Side-chain substitutions in an antibody Fv directed at FliT

The target was the flagellar protein FliT from Comamonadaceae. The site was a largely helical surface that mixed aromatic and aliphatic side chains with charged and polar ones and extended into a loop near the C-terminus.

Target sequence: MSQILIDYYKAIEDSSHKMLEAAKVEDWDGVVRYEGACAVLIEQLRHKARAEKLSPEHRSEKTRIMQRILRNDAQIRCLAEPWLEQFDSQFAGQPQLLH

Starting Fv sequence: VH: EVQLVQSGAEVKKPGESLKISCKGSGYLLSLYVIAWVRQMPGKGLEWMGMILFYNVRIRYSPSFQGQVTISADKSITTAYLQWSSLKASDTAMYYCARILILKGNTLGYWGQGTLVTVSS VL: DIVMTQTPLSSPVTLGQPASISCRSSQSLVKSDGYTLLSWLQQRPGQPPRLLIYKVSDRFSGVPDRFSGSGAGTDFTLKISRVEAEDVGVYYCMQSQQFPYTFGGGTKVEIK

The prefixes H: and L: mark the binder's heavy and light chains, and unprefixed residues belong to FliT. Numbering runs sequentially along each chain and follows no antibody scheme. All structures and binding effects described here were computed, not measured. Each trial altered the incumbent, the best design up to that point, which at first was the starting Fv.

Trial 1 made the substitution L:Y101Q in CDR-L3, where the tyrosine lay against Q90 and hydrogen-bonded to it. The variant was predicted to roughly match the incumbent, which stayed in place. Glutamine made no lasting target contact, but H:Y27 gained hydrogen bonds to E35 and D73, which may have offset the loss.

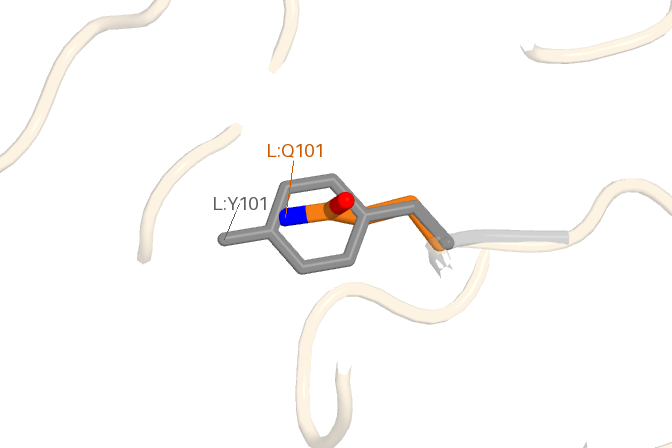
L:Y101Q, with the old binder overlaid on the new pose, the old side chain gray and the new one orange; target residues, blue in close-ups, are too distant to appear here. Here and below, any dashes link polar atoms that lie close in one sampled model; only those that persist from model to model count as bonds in the text.

Trial 2 introduced H:R57Y/L:Q97L. The CDR-H2 arginine formed a salt bridge with D88, hydrogen-bonded to the F91 backbone and touched F91 and Q96, whereas the CDR-L3 glutamine had no regular partner. The pair was classed as affinity-reducing in the prediction and was dropped. No reliable pose emerged. Loss of the salt bridge was a plausible cause, but the two substitutions could not be judged separately.

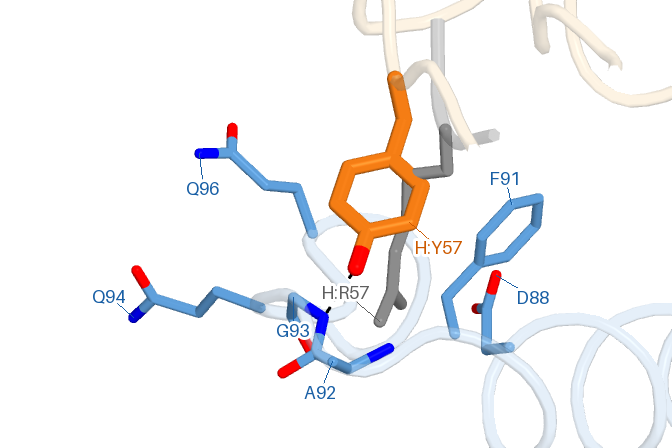
H:R57Y beside target residues including D88, F91 and Q96.

Trial 3 tested H:I101T in CDR-H3, where isoleucine rested against W83, L84 and F87. In terms of predicted binding, this was a step backward, and isoleucine was retained. The variant could not be placed with confidence, although a smaller, polar side chain would probably suit these three hydrophobic neighbours poorly.

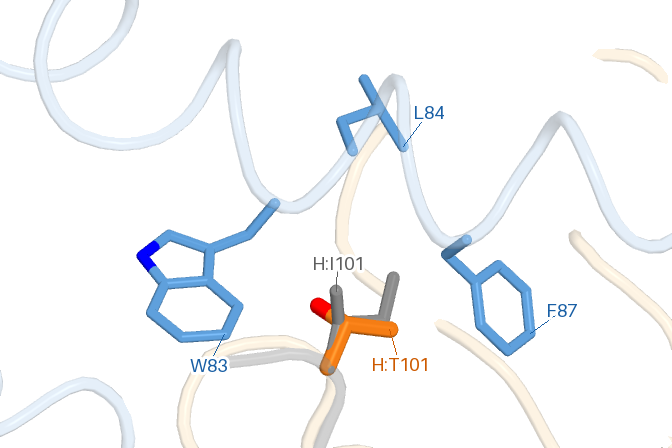
H:I101T overlaid on the earlier design's pose, with target residues W83, L84 and F87.

Trial 4 combined H:G26Y/L:Y101E, replacing a CDR-H1 glycine that had no persistent contact and the tyrosine that bonded to Q90. With both changes, the modelled binder appeared to hold FliT about as tightly, and the incumbent stood. The pose was uncertain, so the contacts could not explain the tie.

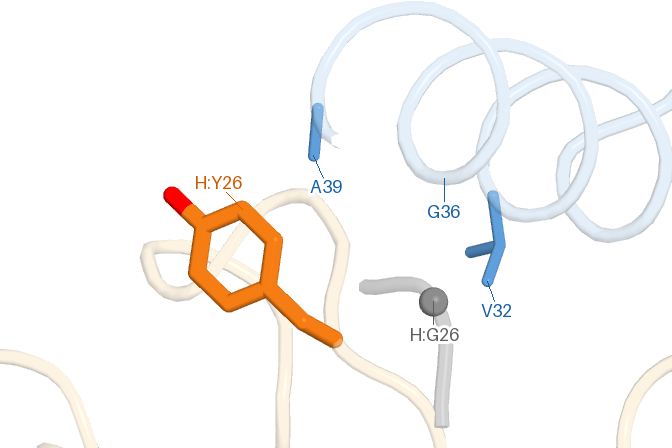
H:G26Y overlaid on the earlier design's pose, with target residues V32, G36 and A39.

Trial 5 made L:Y35V in CDR-L1, where the tyrosine touched W83. Once valine was in the sequence, predicted affinity was higher, and the variant became the incumbent. Valine itself made no consistent contact. Elsewhere, H:Y27 settled against D73 and H:I99 against F87, while H:R59 lost its packing with Q90. Removing the bulky ring may have let the heavy chain seat better.

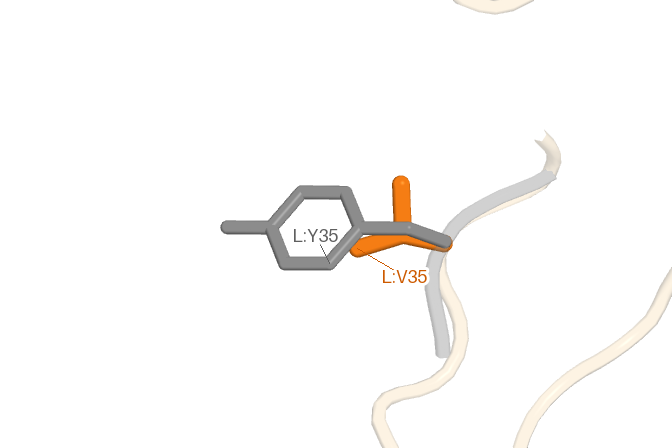
L:Y35V, with the old binder overlaid on the new pose and no target residue near enough to draw.

Trial 6 introduced H:Y27K in CDR-H1. This tyrosine lay among M19, E35, C38, I42 and D73, hydrogen-bonding to D73 and sharing a backbone hydrogen bond with E35. The variant was predicted to underperform the incumbent and was set aside. It gave no dependable pose. Despite the acidic residues nearby, lysine probably could not replace a ring that offered both broad packing and a hydroxyl group.

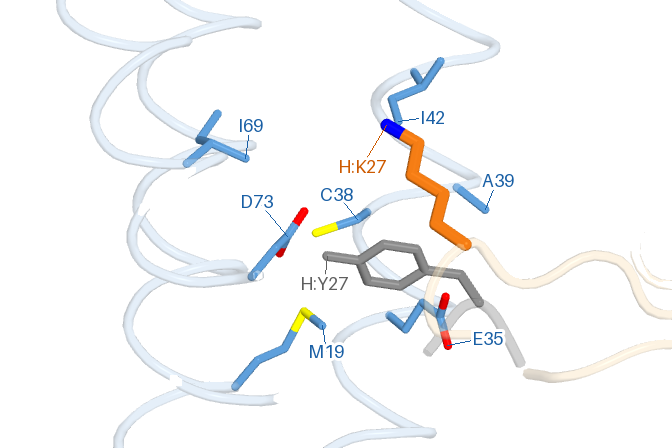
H:Y27K among target residues including M19, E35, C38, I42 and D73.

Trial 7 tested H:Y54N at a CDR-H2 position with no stable target contact. The substitution was computed to be essentially affinity-neutral and was not carried forward. Asparagine also found no partner, and the loss of a neighbouring hydrogen bond between H:N55 and D88 seemed to cost little.

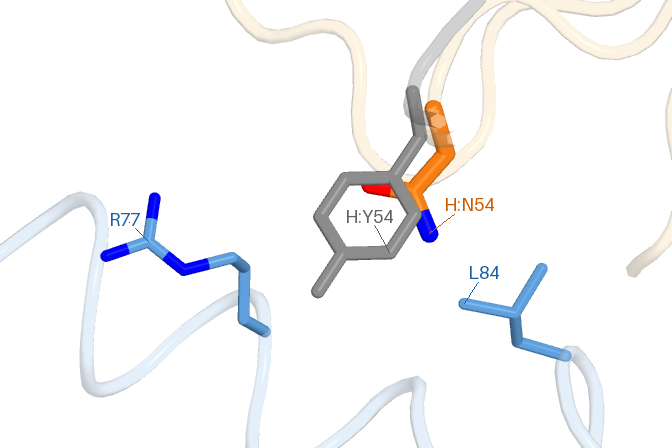
H:Y54N with target residues R77 and L84.

Trial 8 combined H:L31M/H:Y109F. The CDR-H1 leucine touched A80 and L84, and the CDR-H3 tyrosine touched V32. For modelled binding, the pair was a setback and was discarded. Phenylalanine still met V32, while methionine kept L84 but lost A80. This hinted at a poorer fit for methionine, although neither substitution was tested alone.

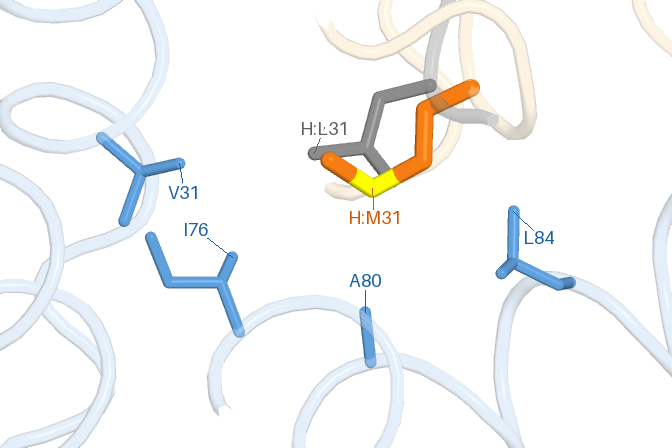
H:L31M with target residues V31, I76, A80 and L84.

Trial 9 made H:R59Q in CDR-H2, where arginine hydrogen-bonded to the Q90 backbone and lay against F91 and Q94. With glutamine, the binder was predicted to bind more tightly and became the incumbent. Glutamine kept only the F91 contact. H:Y54 now hydrogen-bonded to E81 and touched L84, H:L31 moved from L84 to W83, and F91 lost its packing with H:L52 and its backbone bond to H:R57. The benefit may have come from this wider rearrangement.

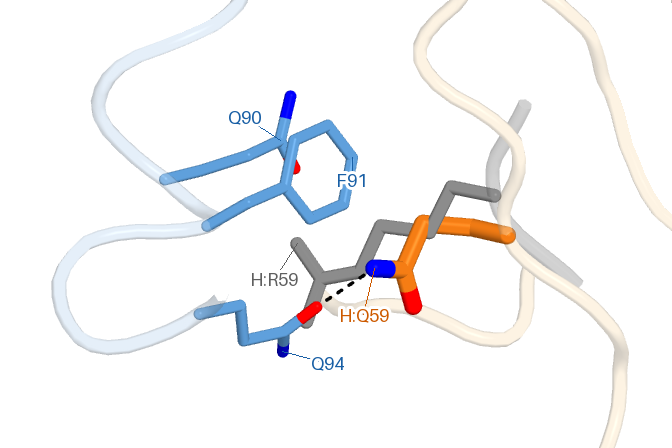
H:R59Q with target residues Q90, F91 and Q94.

Trial 10 introduced H:M50V, shortening a CDR-H2 side chain that reached both F87 and F91. With valine in place, expected affinity was about the same, so methionine stayed. Valine reached only F91, but H:I101 gained contact with L84, perhaps in compensation.

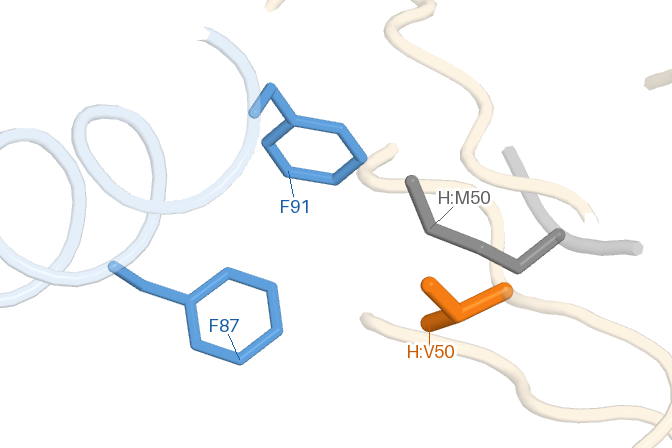
H:M50V with target residues F87 and F91.

Trial 11 tested H:R57S, replacing the arginine that paired with D88 and lay along F91 and Q96. The variant was predicted to fall far short of the incumbent and was rejected. Serine hydrogen-bonded to D88 but supplied neither the charge nor the packing. H:Y27 also lost D73 and H:L31 lost W83, although H:L28 gained packing against E35. Arginine's combination of reach and positive charge probably mattered, a reading consistent with the tyrosine variant in trial 2.

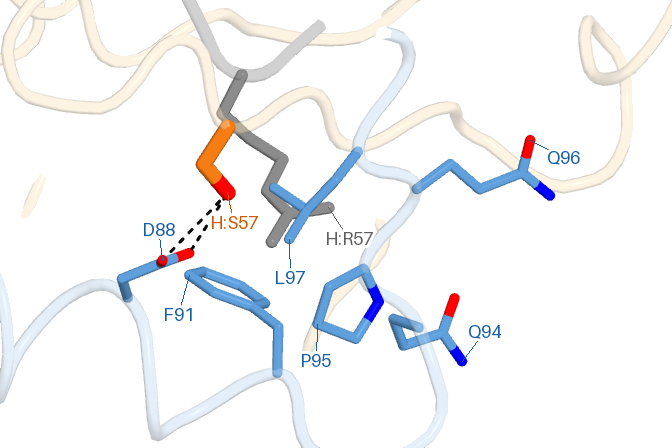
H:R57S beside target residues including D88, F91 and Q96.

Trial 12 made H:L31Y at the CDR-H1 leucine, which now touched W83. The prediction classed it as strongly affinity-reducing, and leucine remained. Tyrosine contacted L84 instead. Together with the methionine variant, this suggested a space suited to a compact, branched side chain, although the exchange of contacts alone did not explain so large a penalty.

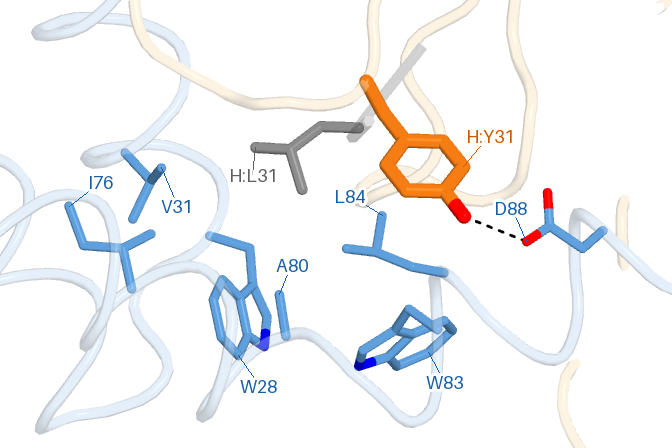
H:L31Y among target residues including A80, W83 and L84.

Trial 13 introduced H:L52V in CDR-H2, where leucine lay against F87 and D88. In computed binding, this was a loss relative to the incumbent, which was kept. Valine touched F87 and F91, and the pose shifted: H:Y27 left D73 for S16 and I69, and H:L28 traded packing against I76 for E35. The shorter side chain may have drawn the Fv into a less favorable position.

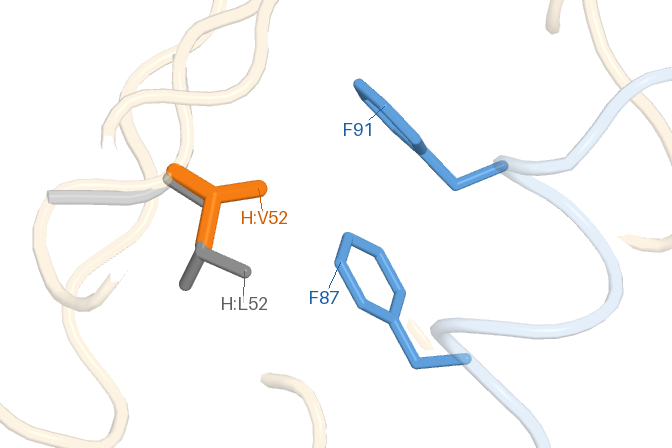
H:L52V, with the old binder overlaid on the new pose, beside target residues F87 and F91.

Trial 14 tested H:I101L, exchanging the CDR-H3 isoleucine, then against W83 and F87, for its isomer. With leucine, the modelled binder appeared to bind far less tightly, and the substitution was dropped. No trustworthy pose was obtained. Threonine had preserved the branching near the backbone and leucine the hydrophobicity, so the position probably needed both.

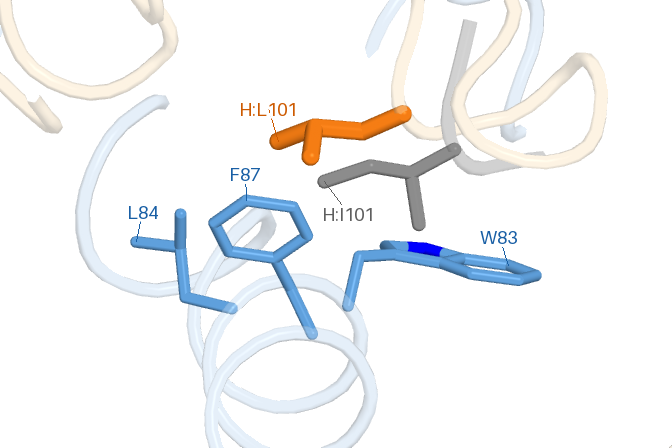
H:I101L with target residues W83, L84 and F87.

Trial 15 made H:K103L in CDR-H3, where lysine formed a salt bridge with D29. Once leucine was present, predicted affinity rose, and the variant became the incumbent. Leucine nestled against W28, D29 and V32, while H:L102 gained V31 and L:Y101 hydrogen-bonded to Q90. In CDR-H1, H:L28 shifted its packing from I76 to E35, H:Y27 lost its backbone bond with E35, and H:L31 lost W83. Covering nonpolar surface was probably worth more than the ion pair, since charged groups pay a price for shedding water.

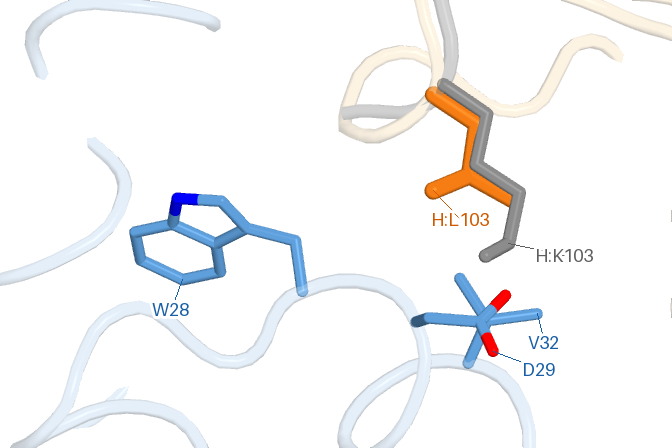
H:K103L, with the old binder overlaid on the new pose, beside target residues W28, D29 and V32.

Trial 16 introduced H:S30F in CDR-H1, where serine touched R77. The variant was predicted to outperform the incumbent and replaced it. Phenylalanine retained R77 and also reached I76, so its ring presumably covered helix surface that serine had left exposed.

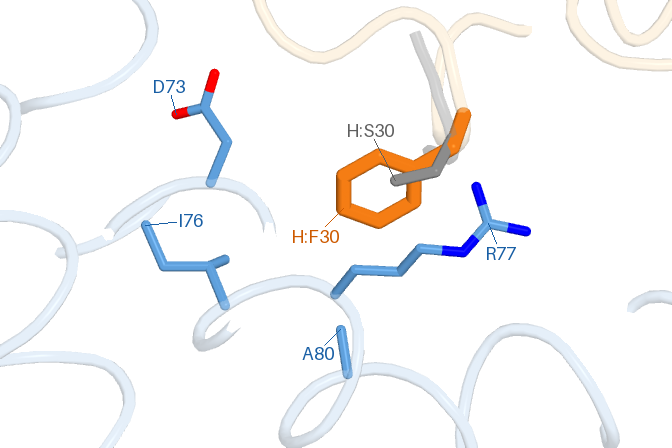
H:S30F with target residues D73, I76, R77 and A80.

Trial 17 combined L:K31T/L:D33N in CDR-L1. The lysine had no sustained contact, and the aspartate only grazed Q86. The pair was computed to be affinity-enhancing and was adopted. Threonine lay against Q86, and asparagine brushed P82 and Q86, while H:I101 gained L84 and L:V35 met W83. A loop with fewer charged groups may have approached the helix more easily, but neither substitution could be credited alone.

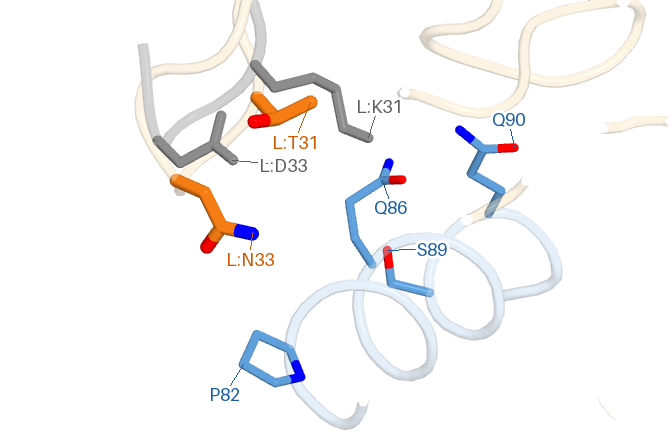
L:K31T/L:D33N with target residues P82, Q86, S89 and Q90.

The best design overall thus carried H:S30F/H:R59Q/H:K103L and L:K31T/L:D33N/L:Y35V. It was predicted to bind far better than the starting Fv, and its interface was modelled with confidence.

Final Fv sequence: VH: EVQLVQSGAEVKKPGESLKISCKGSGYLLFLYVIAWVRQMPGKGLEWMGMILFYNVRIQYSPSFQGQVTISADKSITTAYLQWSSLKASDTAMYYCARILILLGNTLGYWGQGTLVTVSS VL: DIVMTQTPLSSPVTLGQPASISCRSSQSLVTSNGVTLLSWLQQRPGQPPRLLIYKVSDRFSGVPDRFSGSGAGTDFTLKISRVEAEDVGVYYCMQSQQFPYTFGGGTKVEIK

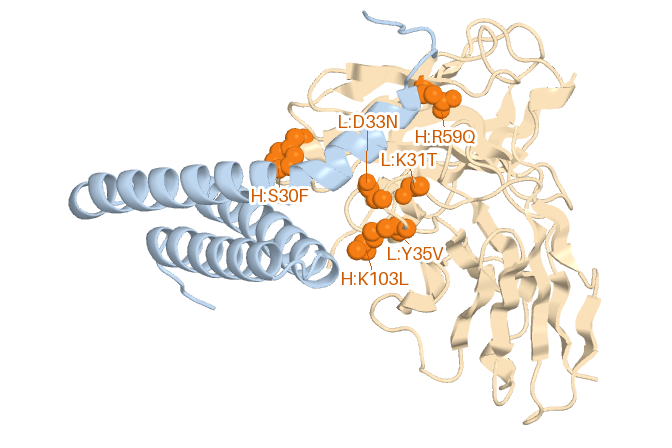
The whole final complex, with FliT pale blue, the binder pale orange and the side chains that differ from the start shown as orange spheres.

Taken together, the predictions favored closely fitted hydrophobic side chains over two patches of FliT. The patch formed by W83, L84, F87 and F91 was best served by isoleucine at H:101 and leucine at H:31, with support from H:V33, H:M50 and L:F99, and leucine at H:52 seemed to help maintain the pose. The patch around W28, V31 and V32 took leucines at H:102 and H:103. The models also favored tyrosine at H:27 between M19, E35 and D73, phenylalanine at H:30 beside R77, and arginine at H:57 against F91, although its salt bridge to D88 was absent from the final model. Polar contacts completed the interface, with H:R98 paired to E35 and CDR-L3 hydrogen-bonded to Q90.

Around these anchors, the predictions preferred uncharged side chains: glutamine at H:59, valine at L:35, and threonine and asparagine together at L:31 and L:33. They tolerated the substitutions tried at H:50, H:54 and L:101. They disfavored lysine at H:27, tyrosine at H:31, shorter side chains at H:52 or H:57, and even a conservative replacement of the isoleucine at H:101.